Researcher: The target is a helix-turn-helix domain-containing protein from Desulfovibrio, with this sequence: MEIAFPEAYARILEATGCDGQADLAQELGIPQALISDSRRRGEIRAEILLALLEQFAFAPHWICTGEGQRHFNALDQLQKINGYLKEKLENARSRFVSTQAHEGGSNE

The starting design is a 92-residue minibinder: SWAEMFSSKKELEDLLNFVLKLDKLLKKNKGKDPSVPVLKEIMSLTKKIIKDIKDVAKKNSGKRREELEGIADYLEFLARAIQIMVRRKERQ

Modelled complex:
């Protein structure tokens, strides 16, 4: 679970096409100090991860580890949650009629 | 039980209709690189689902409300992520 920070930073620069810290800060629209603090601590600040997701759709897990999909697969995740909704709503539709008939209109 | 979250069958059916439309659209485009118009249609359906879920959540409390709000929040996050995909495609 440990982040290999030098590799993660290099990965960020390569993936964004930035030449260094100042360039990256400008590209992400964040203060350079956030990047400096992350480098000093050896930890990637959440603000940096969010900016990378927002500007480039880079998956935070991939940024931190180099593993998994480089881009956050939003459509895959949407399909999963929408499938969950579909199942719950279809079940509820069937039970809604049964529940109302049995309970005489009480909403609980 | 999810049936108890809804104040009317119409409320449930309206939400389910959007969910079914989105399910069909996502399955049609699975494993593909969707165009900007398709991504915008996906976002539009997702936003309608978010609105309906939030409307239902307001009529609920406790664990039911928390569950519905959590789903809406996650859908908002996913819609934002898809917006980023659209922006990237439009810059190419």
């Amino acid at each position: 679970m440990e982040i290999a920070f030098p590799e993660a930073y290099a990965r960020i620069l390569e993936a964004t096409g930035c030449d260094g810290q100042a360039d990256l800060a400008q590209e992400l629209g964040i203060p350079q100090a956030l990047i400096s603090d992350s480098r000093r601590r050896g930890e990637i600040r959440a603000e940096i991860l969010l900016a990378l997701l927002e500007q480039f759709a880079f998956a935070p897990h991939w940024i931190c580890t180099g593993e998994g999909q480089r881009h956050f697969n939003a459509l895959d995740q949407l399909q999963k949650i929408n499938g969950y909704l579909k199942e719950k709503l279809e079940n509820a539709r069937s039970r809604f009629v049964s529940t109302q008939a049995h309970e005489g209109g009480s909403n609980e | 039980s999810w049936a108890e979250m809804f104040s009317s069958k119409k409320e449930l059916e309206d939400l389910l209709n959007f969910v079914l439309k989105l399910d069909k659209l996502l399955k049609k485009n699975k494993g593909k690189d969707p165009s900007v118009p398709v991504l915008k249609e996906i976002m539009s359906l997702t936003k309608k689902i978010i609105k309906d879920i939030k409307d239902v959540a307001k009529k609920n409390s406790g664990k039911r409300r928390e569950e519905l709000e959590g789903i809406a929040d996650y859908l908002e996050f996913l819609a934002r992520a898809i917006q980023i995909m659209v922006r990237r495609k439009e810059r190419q």

How does it sit?

Modeller: All structures and binding changes here are computed, and none is confirmed by measurement. The binder's first helix and the loop before it follow the target helix running from Ala74 to Phe96, covering Leu85 and Leu89 and forming salt bridges with Lys86 and Arg93. Its second helix touches target Leu75 and Leu85, and its third reaches target Leu53, Glu54 and Phe72.

Researcher: The first candidate combines p.Lys9Pro, p.Asn17Ser and p.Lys28Ala. Only Lys9 touches the target, at Phe96 and Val97. Is it true that predicted recognition would suffer?

Modeller: No, it stays steady. Pro9 keeps target Phe96, so the Val97 contact seems dispensable.

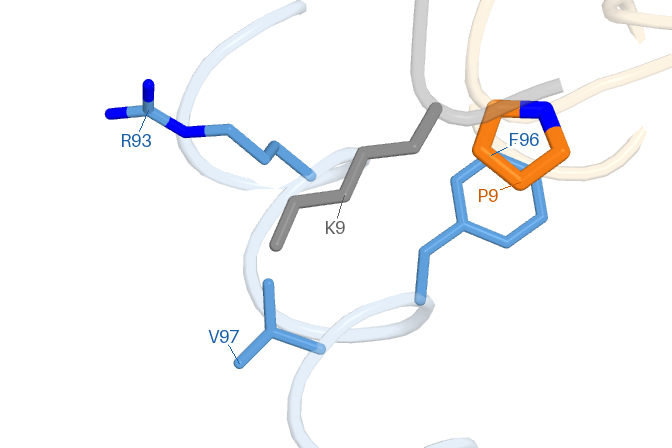
Binder p.Lys9Pro near target Arg93, Phe96 and Val97, with the old side chain gray, the new one orange and target residues blue. Throughout, dashed lines are the polar contacts of just the one model drawn; the text counts only contacts that most of the models share.

Researcher: Take p.Leu39Met and p.Arg80Gln. Leu39 rests on target Leu75, and Arg80 forms a salt bridge with target Glu54. True or false: predicted binding changes very little.

Modeller: True. Neither new residue holds a steady contact, which suggests that neither old contact is essential.

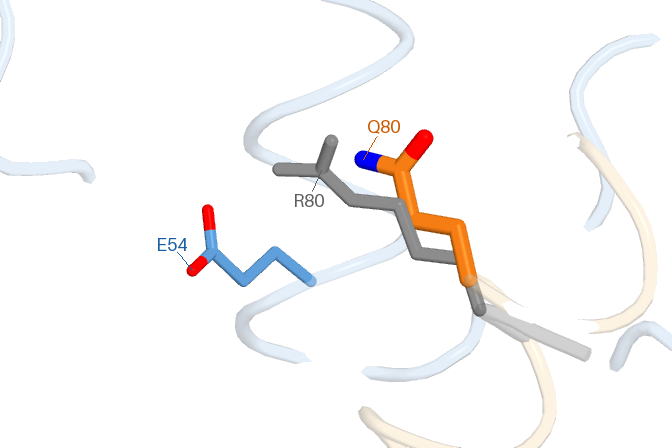
Binder p.Arg80Gln beside target Glu54.

Researcher: Is p.Lys9Glu with p.Lys63Glu bad news for modelled binding? Lys9 meets target Phe96 and Val97, while Lys63 has no steady partner.

Modeller: Neither good nor bad. Glu9 still lies against target Phe96, so charge appears to matter little there.

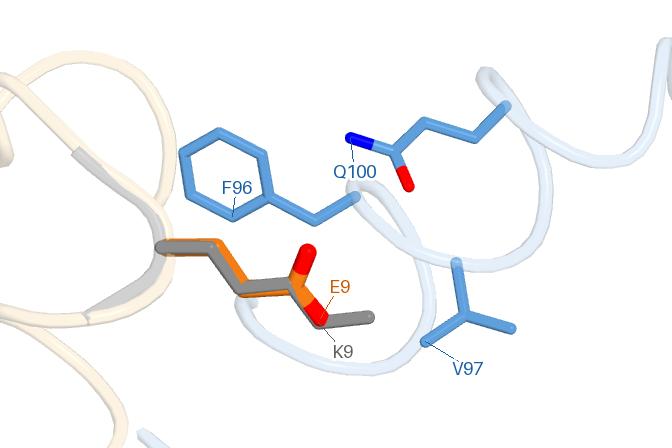
Binder p.Lys9Glu near target Phe96, Val97 and Gln100, with the old binder laid onto the new pose.

Researcher: Would p.Glu13Ser, p.Lys30Arg and p.Ile84Asn help or hurt? Glu13 pairs with target Arg93, Lys30 bonds to target Asp76 and Gln79, and Ile84 touches target Glu54.

Modeller: Neither, in the prediction. Both salt bridges go, while Asn84 hydrogen-bonds to the target's Glu54 backbone. Charge pairs often contribute little when water competes for them, which may apply here.

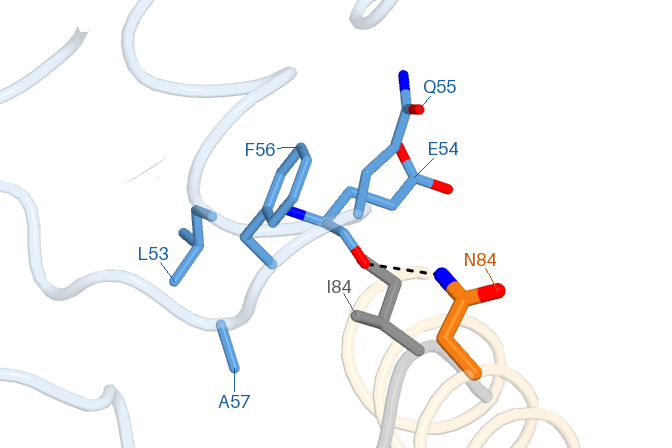
Binder p.Ile84Asn beside target Leu53 through Ala57.

Researcher: Could p.Asp23Glu, p.Arg87Lys and p.Arg88Lys cost some grip? Asp23 pairs with target Lys86, Arg87 has no steady partner, and Arg88 bonds to the target's Phe56 backbone.

Modeller: The predicted grip stays as before. Glu23 preserves the salt bridge, and Lys88 lets go of the target at no evident cost.

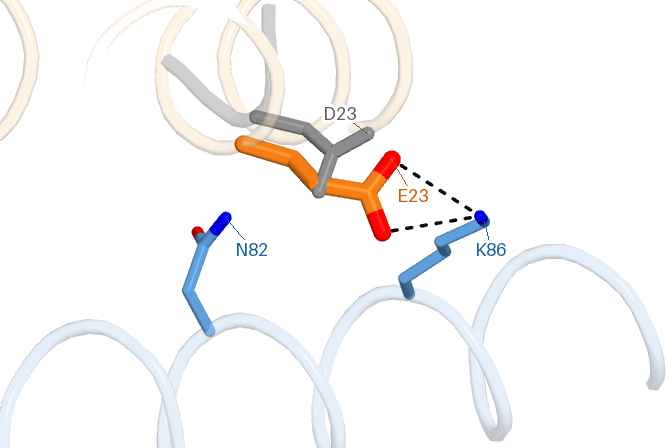
Binder p.Asp23Glu near target Asn82 and Lys86.

Researcher: Suppose I say p.Lys9Arg with p.Ile84Phe would impair recognition. The old residues touch target Phe96 and Val97, and target Glu54, respectively.

Modeller: Predicted recognition holds steady. Arg9 keeps target Phe96, and Phe84 only grazes target Glu54, apparently finding no pocket for its ring.

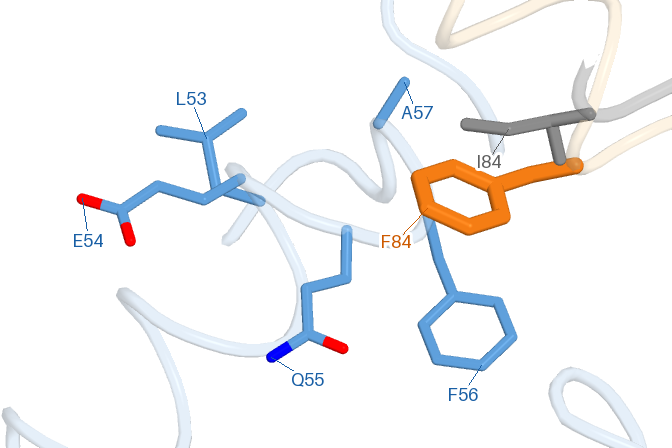
Binder p.Ile84Phe beside target Leu53 through Ala57.

Researcher: Consider p.Lys9Pro, p.Arg80His and p.Ala81Leu. Lys9 meets target Phe96 and Val97, Arg80 pairs with target Glu54, and Ala81 just brushes target Phe72 and Ala74. True or false: little changes.

Modeller: False; predicted binding improves, making this the best design so far. Leu81 nestles against target Leu53, Ala57, Phe72 and Ala74, while His80 bonds to the target's Glu54 backbone. Filling a hydrophobic hollow is a plausible reason, though leucine's share isn't isolated. All three replacements carry forward.

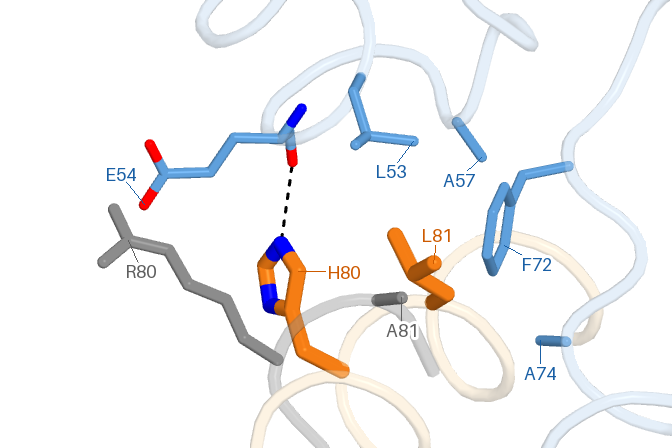
Binder p.Ala81Leu and p.Arg80His among target Leu53, Glu54, Ala57, Phe72 and Ala74.

Researcher: Are p.Leu12Tyr, p.Leu22Trp and p.Leu81Val bad news? Leu12 touches target Ala92 and Arg93, Leu22 touches target Leu78 and Asn82, and Leu81 occupies that hollow.

Modeller: Yes, bad news for predicted binding. Tyr12 adds contacts, including a bond to the target's Leu89 backbone, and Trp22 keeps the same partners. But Val81 no longer reaches target Leu53 or Ala57. An underfilled hollow could be responsible, as could the bulkier rings.

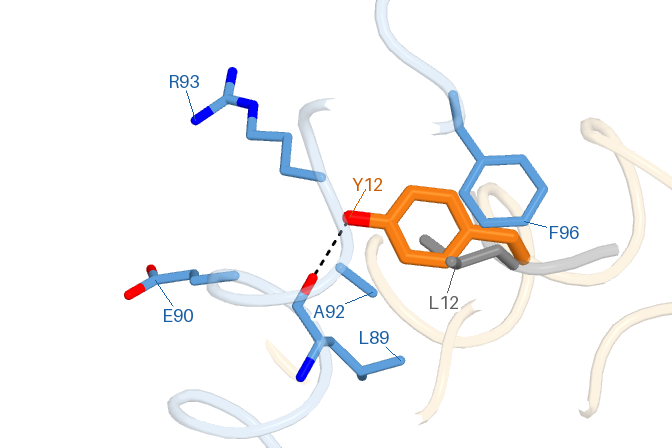
Binder p.Leu12Tyr near target Leu89, Glu90, Ala92, Arg93 and Phe96, with the old binder laid onto the new pose.

Researcher: Would p.Lys27Gln with p.Phe77Trp help or hurt? Lys27 sits near the like charge of target Lys86, and Phe77 rests on target Leu53.

Modeller: They are predicted to hurt, despite removing that like charge. Trp77 meets target Phe72 instead, and the binder's Leu81 and Met85 lose contact with target Ala57 and Leu75, respectively. The larger ring may disturb its neighbours' fit.

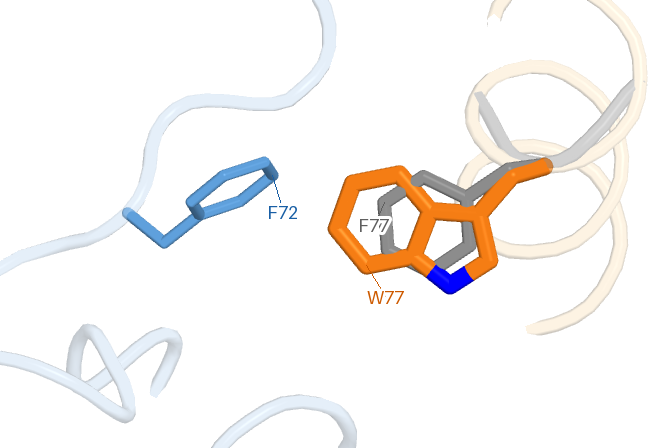
Binder p.Phe77Trp beside target Phe72, with the old binder laid onto the new pose.

Researcher: Could p.Pro9Lys with p.Arg91Ala loosen the grip? Pro9 touches target Phe96, and Arg91 has no steady partner.

Modeller: No, the modelled grip is about the same. Lys9 regains target Val97, so the proline probably isn't behind the earlier gain.

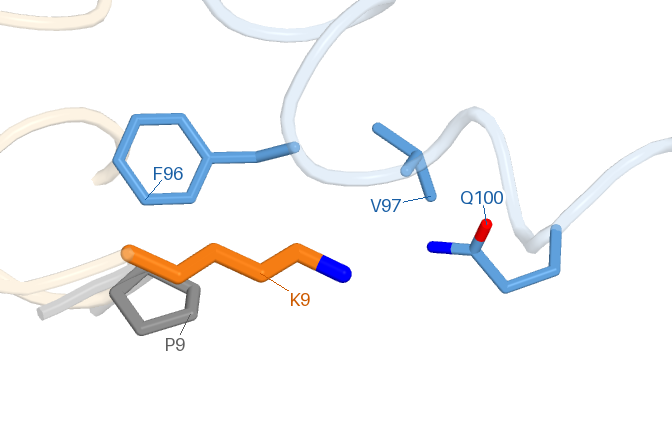
Binder p.Pro9Lys near target Phe96, Val97 and Gln100.

Researcher: Ile53 touches target Leu85, and His80 bonds to the target's Glu54 backbone. Is it true that p.Ile53Thr with p.His80Tyr would impair recognition?

Modeller: No, it is predicted to hold steady. Thr53 loses its contact, while Tyr80 still hydrogen-bonds to target Glu54. Histidine itself seems unnecessary.

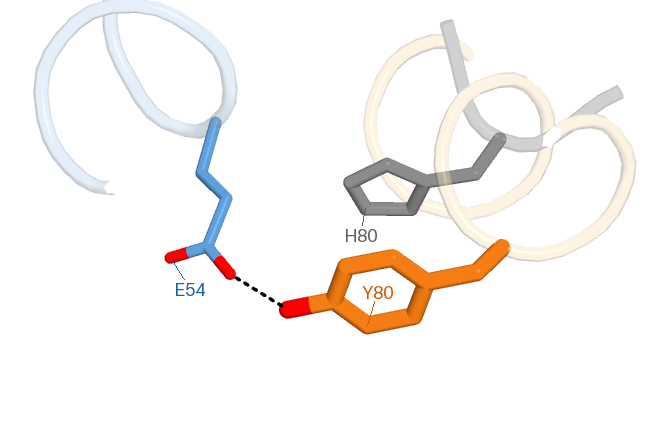
Binder p.His80Tyr beside target Glu54.

Researcher: Take p.Ser8Thr, p.Glu67Lys and p.Met85Phe. Ser8 grazes target Phe96, Glu67 hydrogen-bonds to target Tyr84, and Met85 rests on target Leu75. True or false: binding hardly changes.

Modeller: False; predicted binding deteriorates. Lys67 loses the bond, and neither Thr8 nor Phe85 holds a steady contact. Lysine cannot accept a hydrogen bond as glutamate does, and a rigid ring may fit less readily than methionine; either could matter.

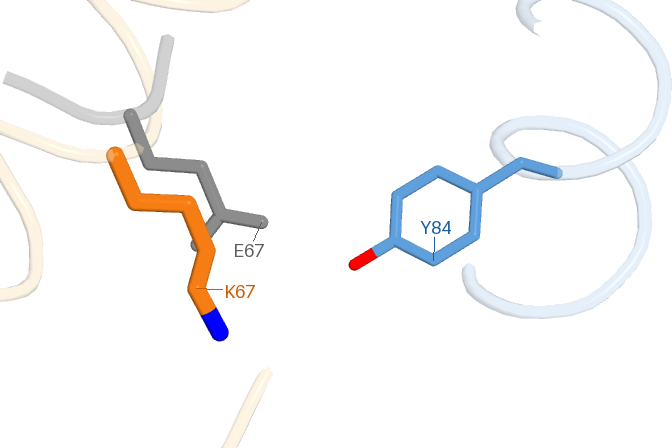
Binder p.Glu67Lys beside target Tyr84.

Researcher: Is p.Lys58Ala with p.Tyr74Gly bad news? Lys58 has no steady partner, while Tyr74 hydrogen-bonds to target Gln77 and leans on target Ile81.

Modeller: No, the prediction is good news, and both carry forward in the best design so far. Neither new residue touches the target, but the binder's Leu75 now reaches target Ile81, and its Ile71 reaches target Tyr84. Removing the ring may let the helix settle closer, despite glycine's usual cost to helices. A contribution from Ala58 can't be excluded.

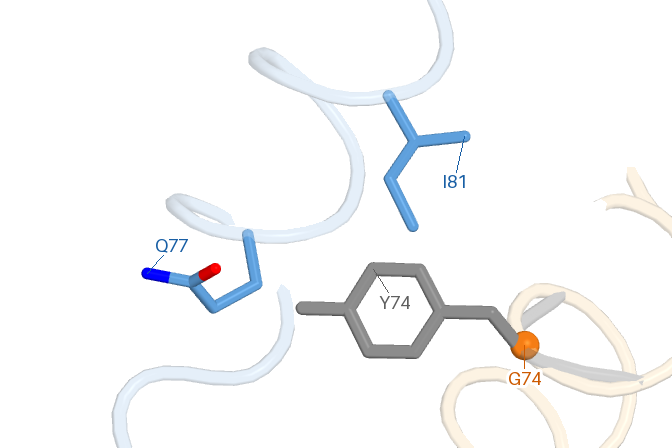
Binder p.Tyr74Gly near target Gln77 and Ile81.

Researcher: Would p.Ser7Glu, p.Ile82Val and p.Ile84Lys help or hurt? Ser7 has no steady partner, Ile82 touches target Leu75, and Ile84 now lies along target Gln55 to Ala57.

Modeller: Neither, as modelled. Val82 only brushes target Ala74 and Leu75, and Lys84 shifts to target Glu54. Position 84 again looks tolerant.

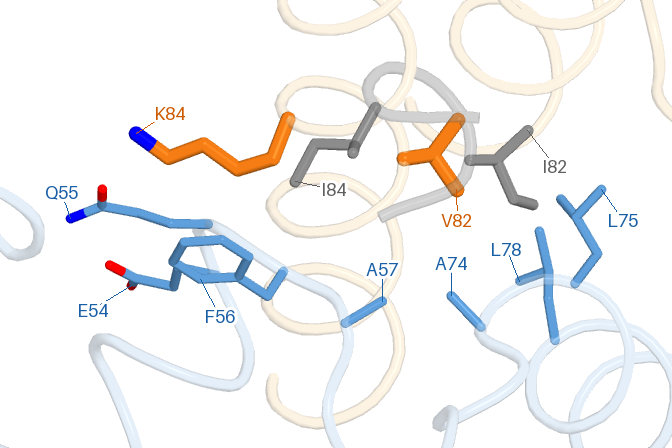
Binder p.Ile84Lys and p.Ile82Val near target Glu54 through Ala57, Ala74, Leu75 and Leu78.

Researcher: Could p.Trp2Phe, p.Ile42Leu and p.Arg88Lys cost some grip? Trp2 spans target Tyr84, Leu85, Lys88 and Leu89, Ile42 touches target Leu75, and Arg88 now bonds to target His71.

Modeller: Yes, the predicted grip loosens greatly. Phe2 loses target Tyr84 and Leu85, Leu42 keeps its partner, and Lys88 switches to the target's Gln55 backbone. The smaller ring is a likely cause. Lys88 was tolerated earlier, but that was before the His71 bond existed, so it may contribute too.

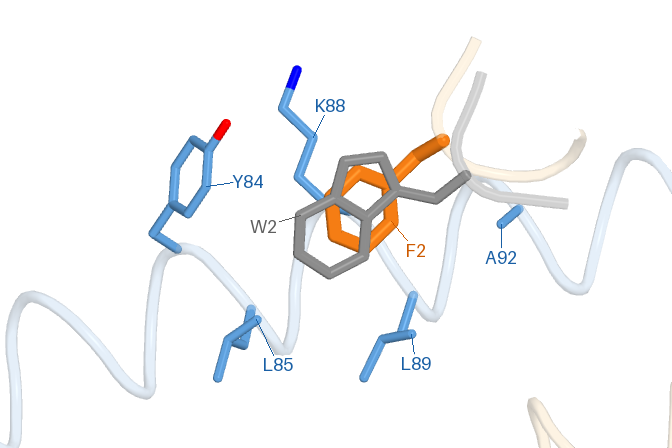
Binder p.Trp2Phe near target Tyr84, Leu85, Lys88, Leu89 and Ala92.

Researcher: Suppose I say p.Ala3Pro, p.Pro9Arg and p.Ile71Met would impair recognition. Ala3 touches target Ala92, Pro9 target Phe96, and Ile71 target Tyr84 and Leu85.

Modeller: Not so; predicted recognition is steady. Pro3 adds target Arg95 and Phe96, and the other two keep their partners. Extra contact at this end seems to offer little.

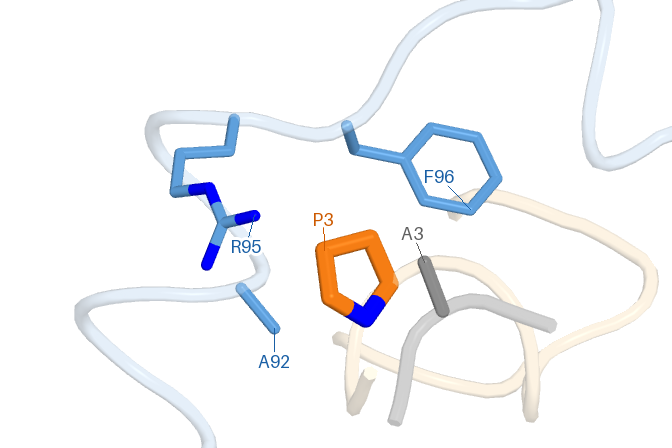
Binder p.Ala3Pro near target Ala92, Arg95 and Phe96.

Researcher: Consider p.Leu16Glu, p.Lys30Leu and p.Arg88Tyr. Leu16 lies on target Leu89, Glu90 and Arg93, Lys30 bonds to target Gln79, and Arg88 to target His71. True or false: little changes.

Modeller: False; predicted binding worsens. Glu16 takes over the salt bridge to target Arg93 from the binder's Glu13, and Leu30 and Tyr88 lose the hydrogen bonds. Placing a charge against hydrophobic target Leu89 is probably costly, though that effect isn't isolated.

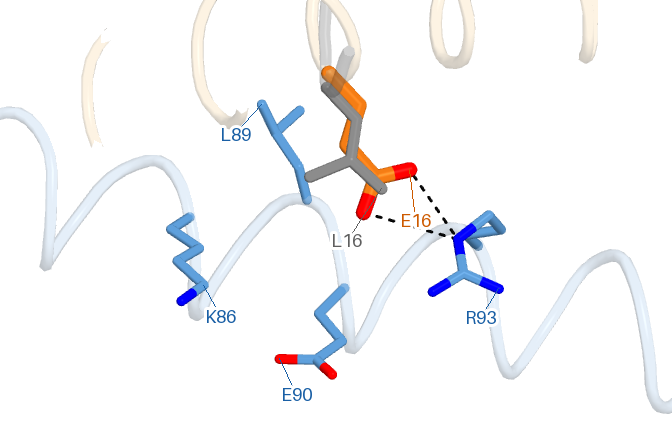
Binder p.Leu16Glu near target Lys86, Leu89, Glu90 and Arg93.

Researcher: Which design is best overall?

Modeller: The one carrying p.Lys9Pro, p.Lys58Ala, p.Tyr74Gly, p.Arg80His and p.Ala81Leu. It is predicted to bind far better than the start, with a confidently modelled interface.

Its sequence is: SWAEMFSSPKELEDLLNFVLKLDKLLKKNKGKDPSVPVLKEIMSLTKKIIKDIKDVAAKNSGKRREELEGIADGLEFLAHLIQIMVRRKERQ

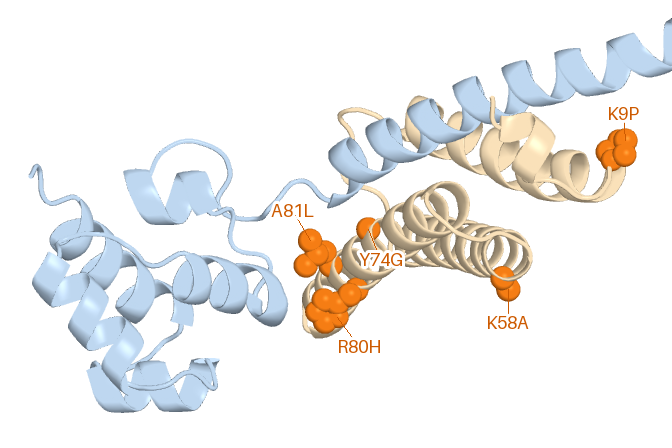
The final complex, with the target pale blue, the binder pale orange and side chains that differ from the start as orange spheres.

Researcher: What does this target want from a binder?

Modeller: The predictions favor hydrophobic coverage of two areas. Along the target helix around Leu85 and Leu89, that means a broad ring at binder Trp2 and aliphatic side chains at Leu12, Leu16, Val19 and Leu22. Around target Leu53, Phe72, Ala74 and Leu75, it means binder Phe77, Leu81 and Met85, with little bulk at position 74. Binder Glu67 and Arg88 supply hydrogen bonds that may be worth keeping, while positions 9, 80 and 84 tolerate variety.

Because replacements come in groups, each warning is an inference. The predictions favor avoiding smaller side chains at binder positions 2 and 81, a charge at 16, and bulkier rings at 12, 22, 77 and 85.